The target is a protein from Sphingomonadales bacteria that contains a Crp-type helix-turn-helix domain, and the sequence used here may be only part of it. The binding site is a largely helical surface with many nonpolar side chains and a few charged ones. All structures and binding effects described here are predicted by computer, not measured in a laboratory.

Target sequence: MQARTDVLWGFVPRLGLERLLSENPQWWRHILALADEMVSVALVGFADLTRHSSEVRAIAVLLRLADCRYRDPPEDLVPEIRISQFDLASMAVMSRNTFNAIMNKLVERHLVEIGYRSIFLKNPSALRSIVHADY

Starting binder, a three-helix miniprotein of 70 residues: NLLYDFFEAFLKFLEKARTSKNPEEIFDALLEVVKAHFELRKKFGGIDSDHTKKKKKNQKALEKLRKEIQ

Backbone model:
């Protein structure tokens, strides 16, 4: 994965990138928008892990594992995370008991469902809203 | 090249975020991303009038994060 990114970057300088961009200013707008989004993701990702409440950290980890941190899943798909609550608690930097209590609260709110060695995200949009509101 | 500087800083941040257990190391790498992003937008910010507002927002976020990890 990392090597493929490096190969793409080795290709780009040969195109005379600065000249192309000066001749096509609209292209710069797309590149800058991408860079803006990358910074926003980095800031939010770092903040997710360092200073949010245990509930927000747990939800952010679940959303990232399901690839729903920044987007909705495909229609009619309920994301499933097949990772034990013990391991998920480790990833979210909290005790197993704290993580379990959080999951039970989310089940009561119909936001997740606990299956056999798995967790289903019943409402990723609502889960994202909880994380966003804490900012 | 400013564009390459930005992407290189971002890849380095991702590597630190994956491998480091020291939040200050990860923050230092994030700081380099934000610095490189600012230089990129400063050079070419005339294309997007929101440049200064985005810079200030990112700087405020970074300053708050720095204080919280100390």

Each step mutates the baseline, meaning the best design so far, and is compared with it. Mutations always refer to the binder.

What does I26N do in the binder's second helix? The modelled interface is about as good as before. Asn26 meets the target's Phe46 as isoleucine does, despite being polar. The binder settles differently, losing the contact from its Tyr4 to target Pro13 and the salt bridge from its Lys54 to target Asp36. The baseline stays.

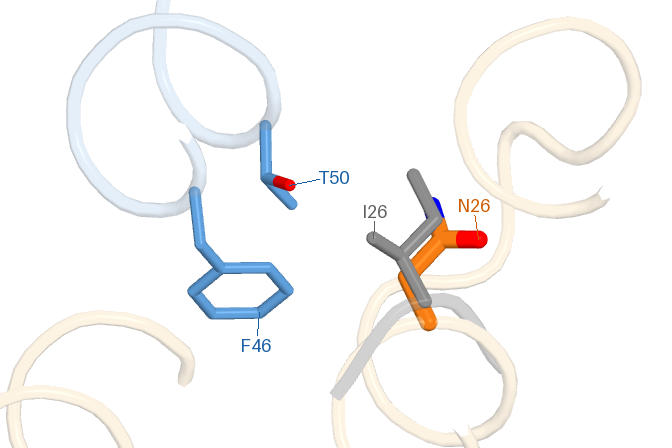
I26N near target Phe46 and Thr50, with the old binder laid onto the new pose; in close-ups the old side chain is gray, the new one orange and target residues blue. Dashes in these pictures mark polar contacts in a single prediction; the description keeps to bonds found in a majority of the models.

How does Y4L, early in the first helix, compare? Predicted affinity hardly changes. Tyrosine rests on target Pro13, whereas leucine lies against target Arg14, so an aromatic ring seems dispensable here. Elsewhere, binder Lys64 comes near the similarly charged target Arg51. The mutation is not kept.

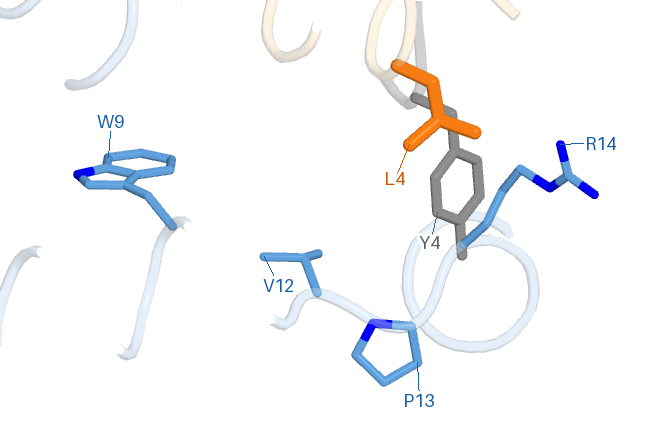
Y4L with target Trp9, Val12, Pro13 and Arg14.

What happens with L65Y in the third helix? The modelled interface holds level. Tyr65 keeps leucine's contacts with target Phe46 and Ala47, and also reaches target Leu43, hydrogen bonding to its backbone. The binder repositions, and the extra bond brings no net benefit. Leu65 remains.

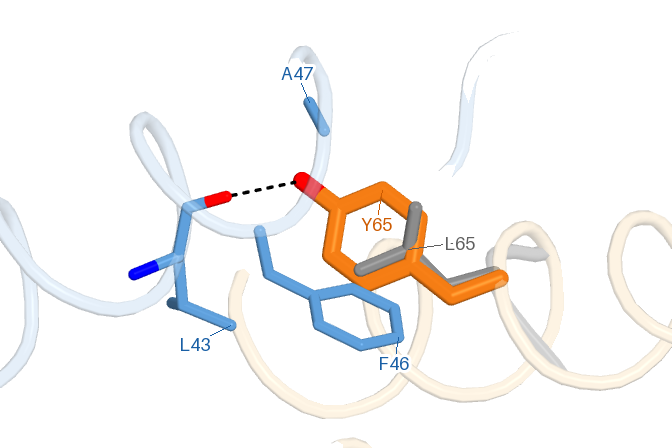
L65Y with target Leu43, Phe46 and Ala47, the old binder laid onto the new pose.

What follows when F44H and G45A enter the second helix together? The modelled interface improves greatly. Phe44 contacts target Trp28, while His44 contacts both Trp28 and Leu32. Binder Ile47 also reaches that leucine, and binder Tyr4 moves from target Pro13 to Arg14, hydrogen bonding to its backbone. Neither glycine nor alanine at 45 makes lasting contact with the target, though alanine generally stabilizes a helix better. Closer packing and a steadier helix could both contribute, but this step cannot separate them. Both mutations join the baseline.

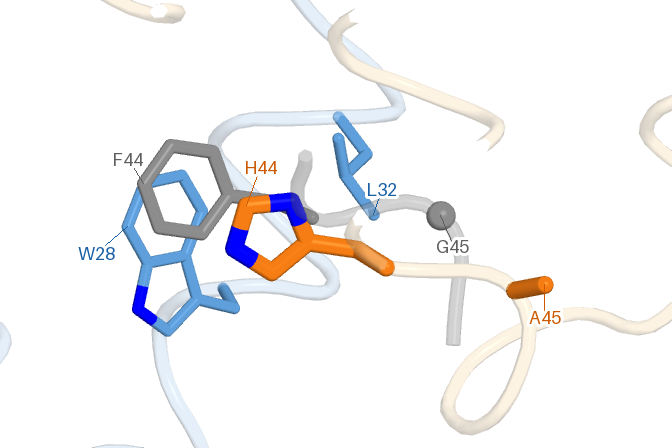
F44H and G45A with target Trp28 and Leu32.

What comes of F10Y, which adds a hydroxyl in the first helix? It is expected to enhance affinity. The ring still lies against target Met38, and now also contacts target Ala42, while the hydroxyl bonds to the Met38 backbone. Binder Phe7 loses touch with target Trp9. Tyrosine can combine nonpolar packing with a polar anchor, although the new bond need not be the cause of the gain. Tyr10 is carried forward.

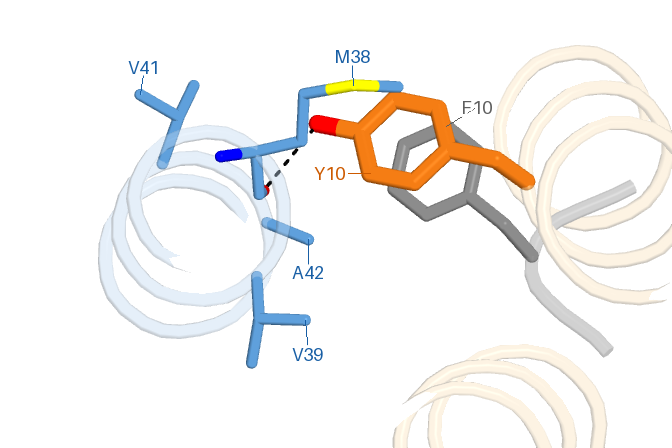
F10Y with target Met38, Val39, Val41 and Ala42.

How does the design respond to E68L, near the end of the third helix? The modelled interface deteriorates. Glu68 forms a salt bridge with target Arg51, which the uncharged leucine only grazes. Binder Ile69 also loses its contact with target Thr50. The charge pair probably helps hold this end of the helix against the target, and Glu68 stays.

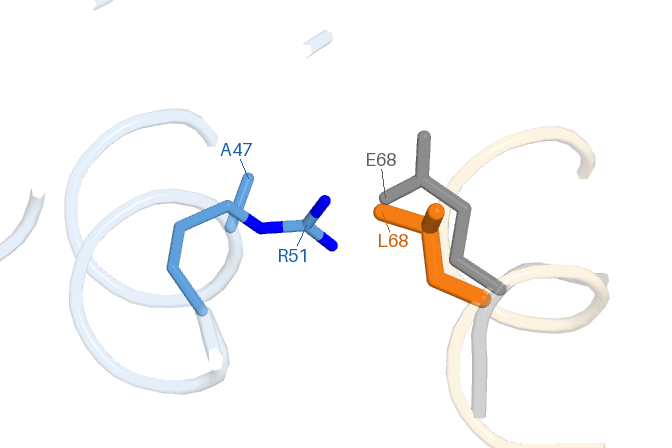
E68L with target Ala47 and Arg51, the old binder laid onto the new pose.

What is the effect of Y4F, which removes a hydroxyl? Expected affinity is essentially unchanged. In this comparison Tyr4 lies against target Glu18, while Phe4 spreads across target Arg14, Leu17 and Glu18. Binder Leu3 loses its own contact with Leu17, so the packing may simply be redistributed. The baseline keeps tyrosine.

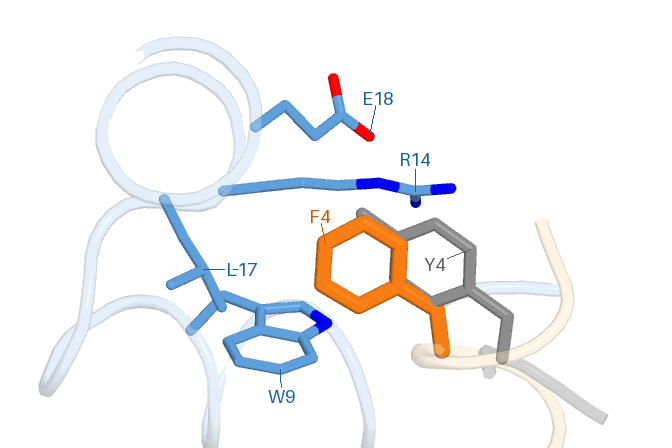
Y4F with target Trp9, Arg14, Leu17 and Glu18.

Where do L30P and H37Q, both in the second helix, lead? The modelled interface deteriorates severely, and the binder can no longer be placed reliably. In the baseline, Leu30 sits against target Ala42, Leu43 and Phe46. Binder His37 covers target Ala35, Asp36 and Val39, and hydrogen bonds to Asp36. Proline can disrupt a helix and glutamine lacks histidine's ring, so either mutation could be responsible. Both are discarded.

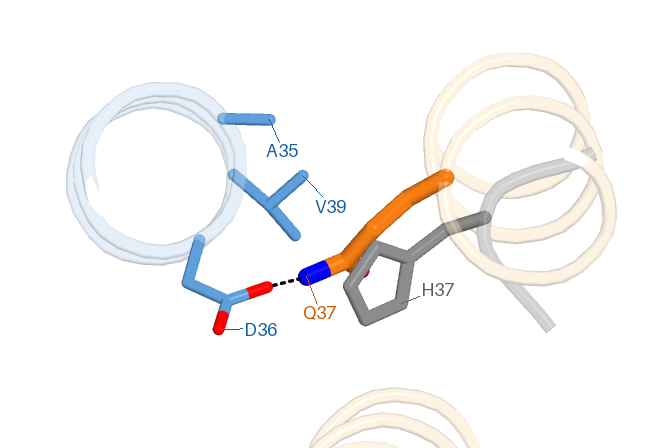
H37Q with target Ala35, Asp36 and Val39.

What does L3M do at the start of the first helix? It is expected to reduce affinity sharply. Met3 retains leucine's contacts with target Leu17, Trp28 and Ile31 and extends to Leu21, but the binder as a whole moves. The local contacts do not explain the loss. Leu3 is retained.

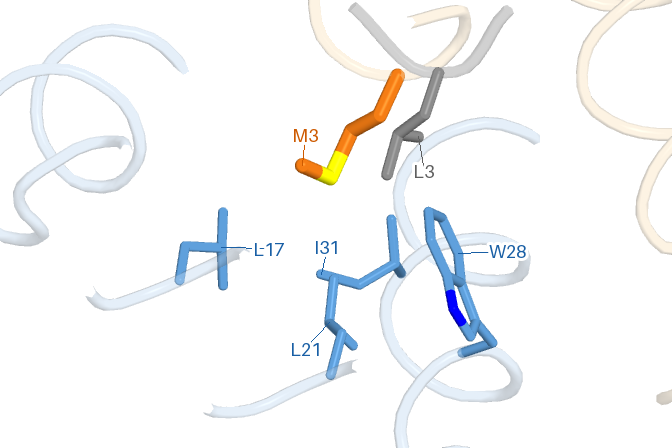
L3M with target Leu17, Leu21, Trp28 and Ile31.

How does P23L fare at the start of the second helix? The modelled interface improves. Proline only brushes target Phe46, whereas leucine nestles against both Phe46 and Leu49. Binder Glu68 also gains contact with target Thr50. The longer nonpolar side chain probably covers more of this hydrophobic patch. Leu23 enters the baseline.

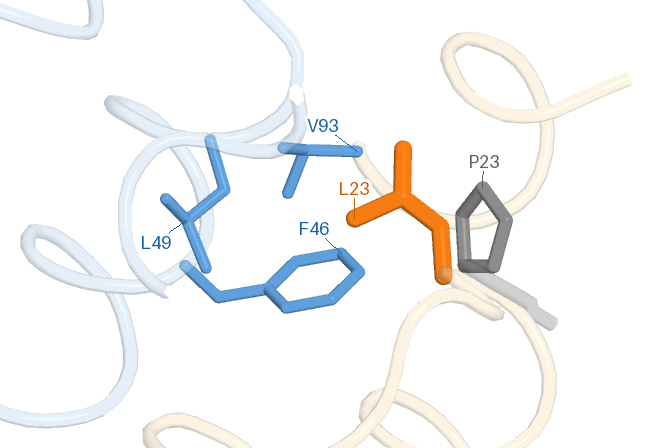
P23L with target Phe46, Leu49 and Val93.

What does L3M do on this updated baseline? The modelled interface neither improves nor deteriorates appreciably. Methionine again adds target Leu21 to the contacts with Leu17, Trp28 and Ile31, this time without displacing the binder. Its effect may depend on the rest of the design, or reflect variability in the predictions. Leucine stays.

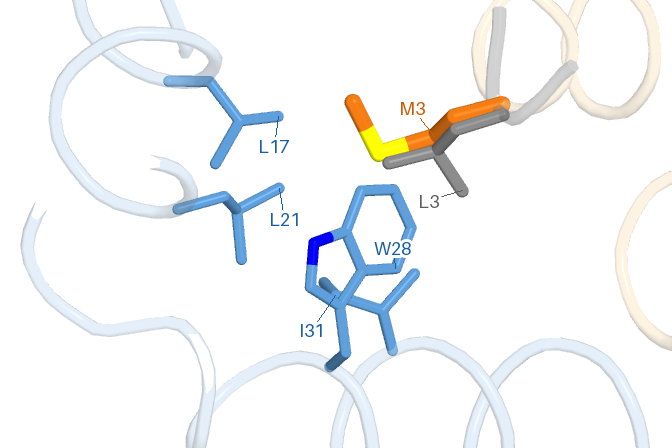
L3M beside target Leu17, Leu21, Trp28 and Ile31.

What results from pairing Y4W in the first helix with F27I in the second? The pair is expected to reduce affinity greatly. Trp4 still meets target Arg14, but lacks tyrosine's bond to that backbone and its contact with target Leu17. Ile27, like phenylalanine, touches target Phe46. The binder moves, and its His51 gains a hydrogen bond to target Asp36. Meanwhile binder Leu23, Lys54 and Ala61 lose touch with target Leu49, Asp36 and Leu43, respectively. Extra bulk at 4 or altered shape at 27 could disturb the fit, and neither mutation is kept.

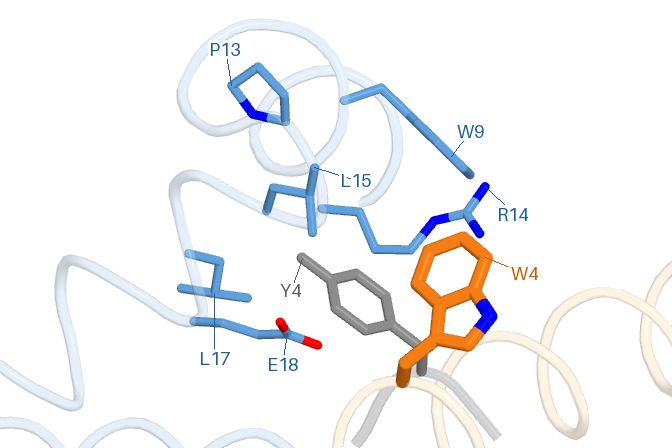
Y4W with target residues including Arg14, Leu17 and Glu18.

What changes with H44N in the second helix? Predicted affinity stays much the same. Asparagine preserves histidine's contacts with target Trp28 and Leu32, and binder Asn58 picks up target Leu43. Position 44 therefore appears not to need a ring. His44 remains in the baseline.

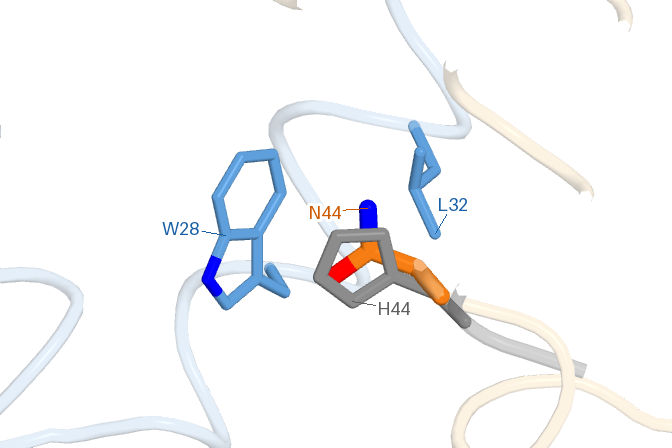
H44N with target Trp28 and Leu32.

How do R18Q and T19V play out at the end of the first helix? The modelled interface is comparable to the baseline's. Arg18 leans on target Met91, while glutamine only skims Ser90 and Met91. Threonine and valine at 19 both make just glancing contact with target Ser90. These peripheral contacts seem to contribute little, and the pair is not adopted.

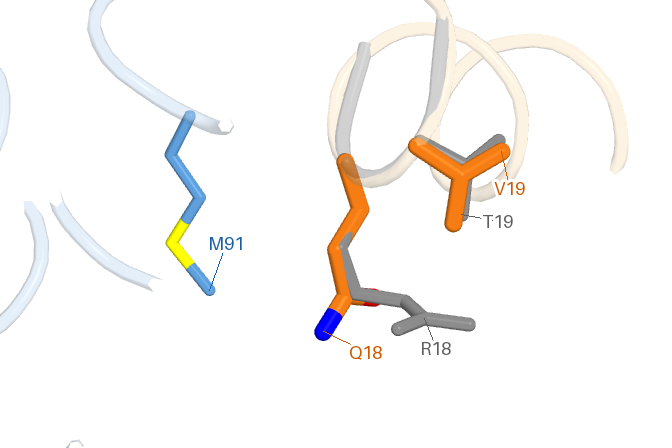
R18Q and T19V with target Met91.

What about L30A in the second helix, combined with E68Y in the third? The modelled interface deteriorates drastically, leaving no trustworthy binding arrangement. Alanine is probably too short to replace leucine against target Ala42, Leu43 and Phe46. Tyrosine cannot reproduce the salt bridge to target Arg51 made by Glu68, which also contacts target Thr50. Both heavy losses involving position 30 include a second mutation, so its own share is uncertain. The baseline is unchanged.

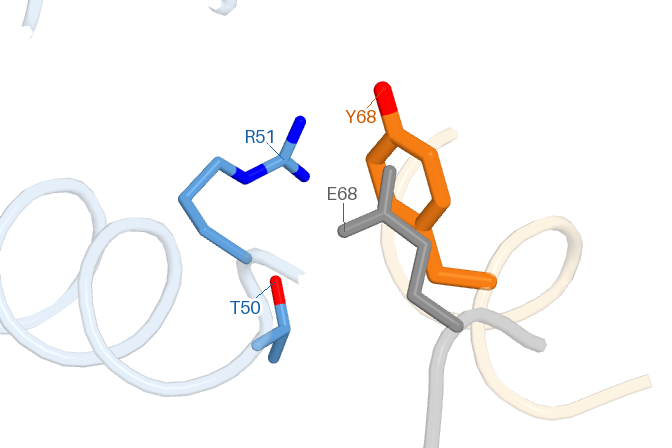
E68Y with target Thr50 and Arg51, the variant laid onto the earlier design's pose.

What does L14V do in the first helix? It leaves expected affinity about where it is. Neither side chain touches the target consistently, which may be why the smaller one is tolerated. Binder Tyr10 loses contact with target Ala42 at no evident cost. Leu14 stays.

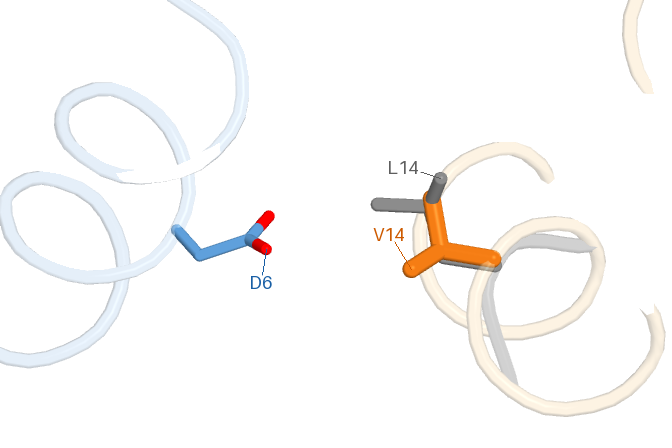
L14V with target Asp6.

What happens when Y10F restores the starting residue? The modelled interface shows no real change. Phe10 keeps the contact with target Met38 but gives up the backbone hydrogen bond and the contact with target Ala42. Despite the earlier gain with tyrosine, its hydroxyl appears dispensable in this version of the binder. Tyr10 is retained.

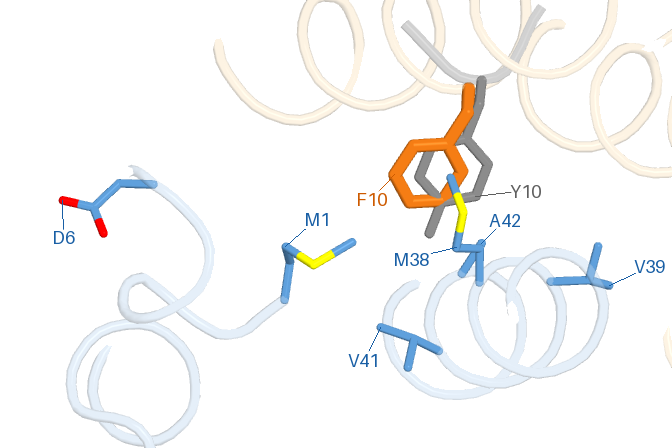
Y10F with target residues including Met38, Val39, Val41 and Ala42.

How does S20R work out in the loop between the first two helices? It is expected to reduce affinity substantially. Serine sits at the fringe of target Ser90, whereas arginine reaches target Leu49 and Val93. Binder Leu23 loses target Phe46 and Leu49, binder Glu68 loses target Thr50, and binder Asp48 approaches the similarly charged target Asp36. Arginine may crowd out Leu23 or alter the loop's shape. Ser20 stays.

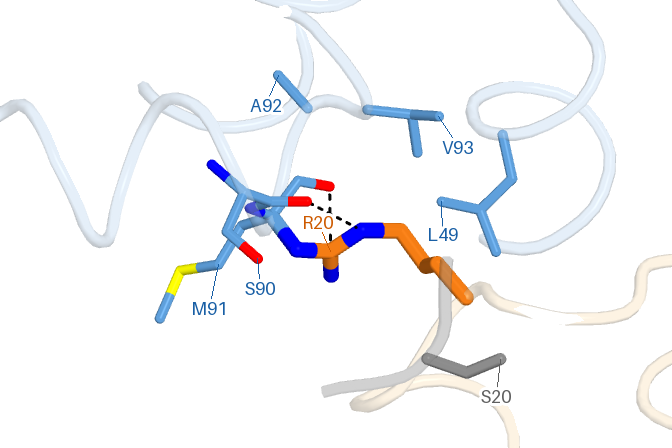
S20R with target Leu49, Ser90, Met91, Ala92 and Val93.

And what does S20D do at the same position? The modelled interface deteriorates by a large margin. Aspartate loses serine's light touch on target Ser90 and finds no lasting partner, while binder Glu68 again loses target Thr50. Since both a long positive and a short negative side chain do poorly, serine may be supporting the local structure, though the contacts cannot confirm this. The mutation is dropped.

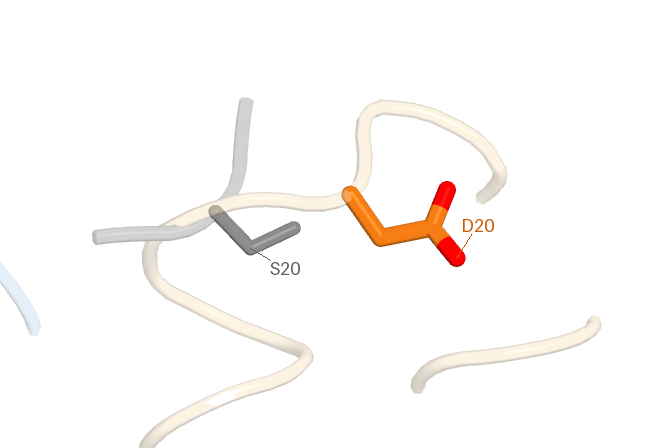
S20D, with no target residue close enough to be drawn.

The best design overall carries F10Y, P23L, F44H and G45A. Its interface is predicted with confidence and is expected to give much higher affinity than the starting design's.

Final binder sequence: NLLYDFFEAYLKFLEKARTSKNLEEIFDALLEVVKAHFELRKKHAGIDSDHTKKKKKNQKALEKLRKEIQ

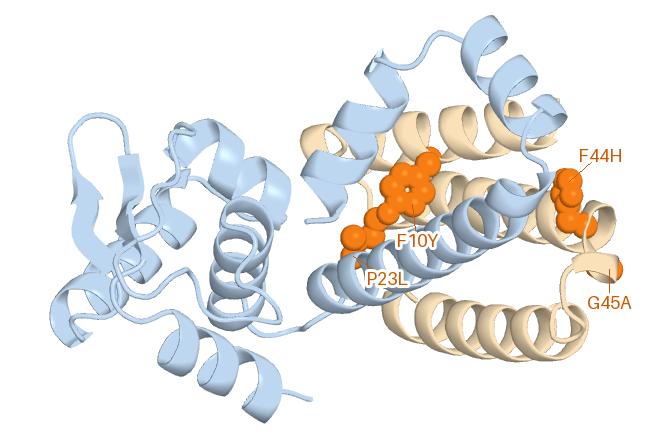
The final complex, with the target pale blue, the binder pale orange and side chains that differ from the start as orange spheres.

For this target, the predictions favor broad nonpolar coverage with a few polar anchors. Binder Leu23, Ile26, Phe27, Leu30, Leu65 and Ile69 surround target Phe46. Leucine is preferred to proline at 23 and appears worth preserving at 30, while 26 and 65 accept some polarity. Aromatic side chains at binder positions 6, 7 and 10 cover target Met38, with either tyrosine or phenylalanine serving at 10.

Around target Trp28 and Leu32, binder Leu3, Leu40, His44 and Ile47 supply the packing. The predictions favor histidine or asparagine at 44 alongside alanine at 45. Binder position 4, beside target Arg14, tolerates tyrosine, phenylalanine or leucine.

Among the polar contacts, an acidic side chain at binder position 68, facing target Arg51, has the most direct support. Binder His37 and Arg41 bond to target Asp36, though neither is tested alone. The predictions argue against a charged replacement for binder Ser20, leucine at 68, and the pairs L30P with H37Q, L30A with E68Y and Y4W with F27I. Methionine at 3 offers no predicted gain and can be costly. An added contact helps only when the rest of the modelled interface can accommodate it.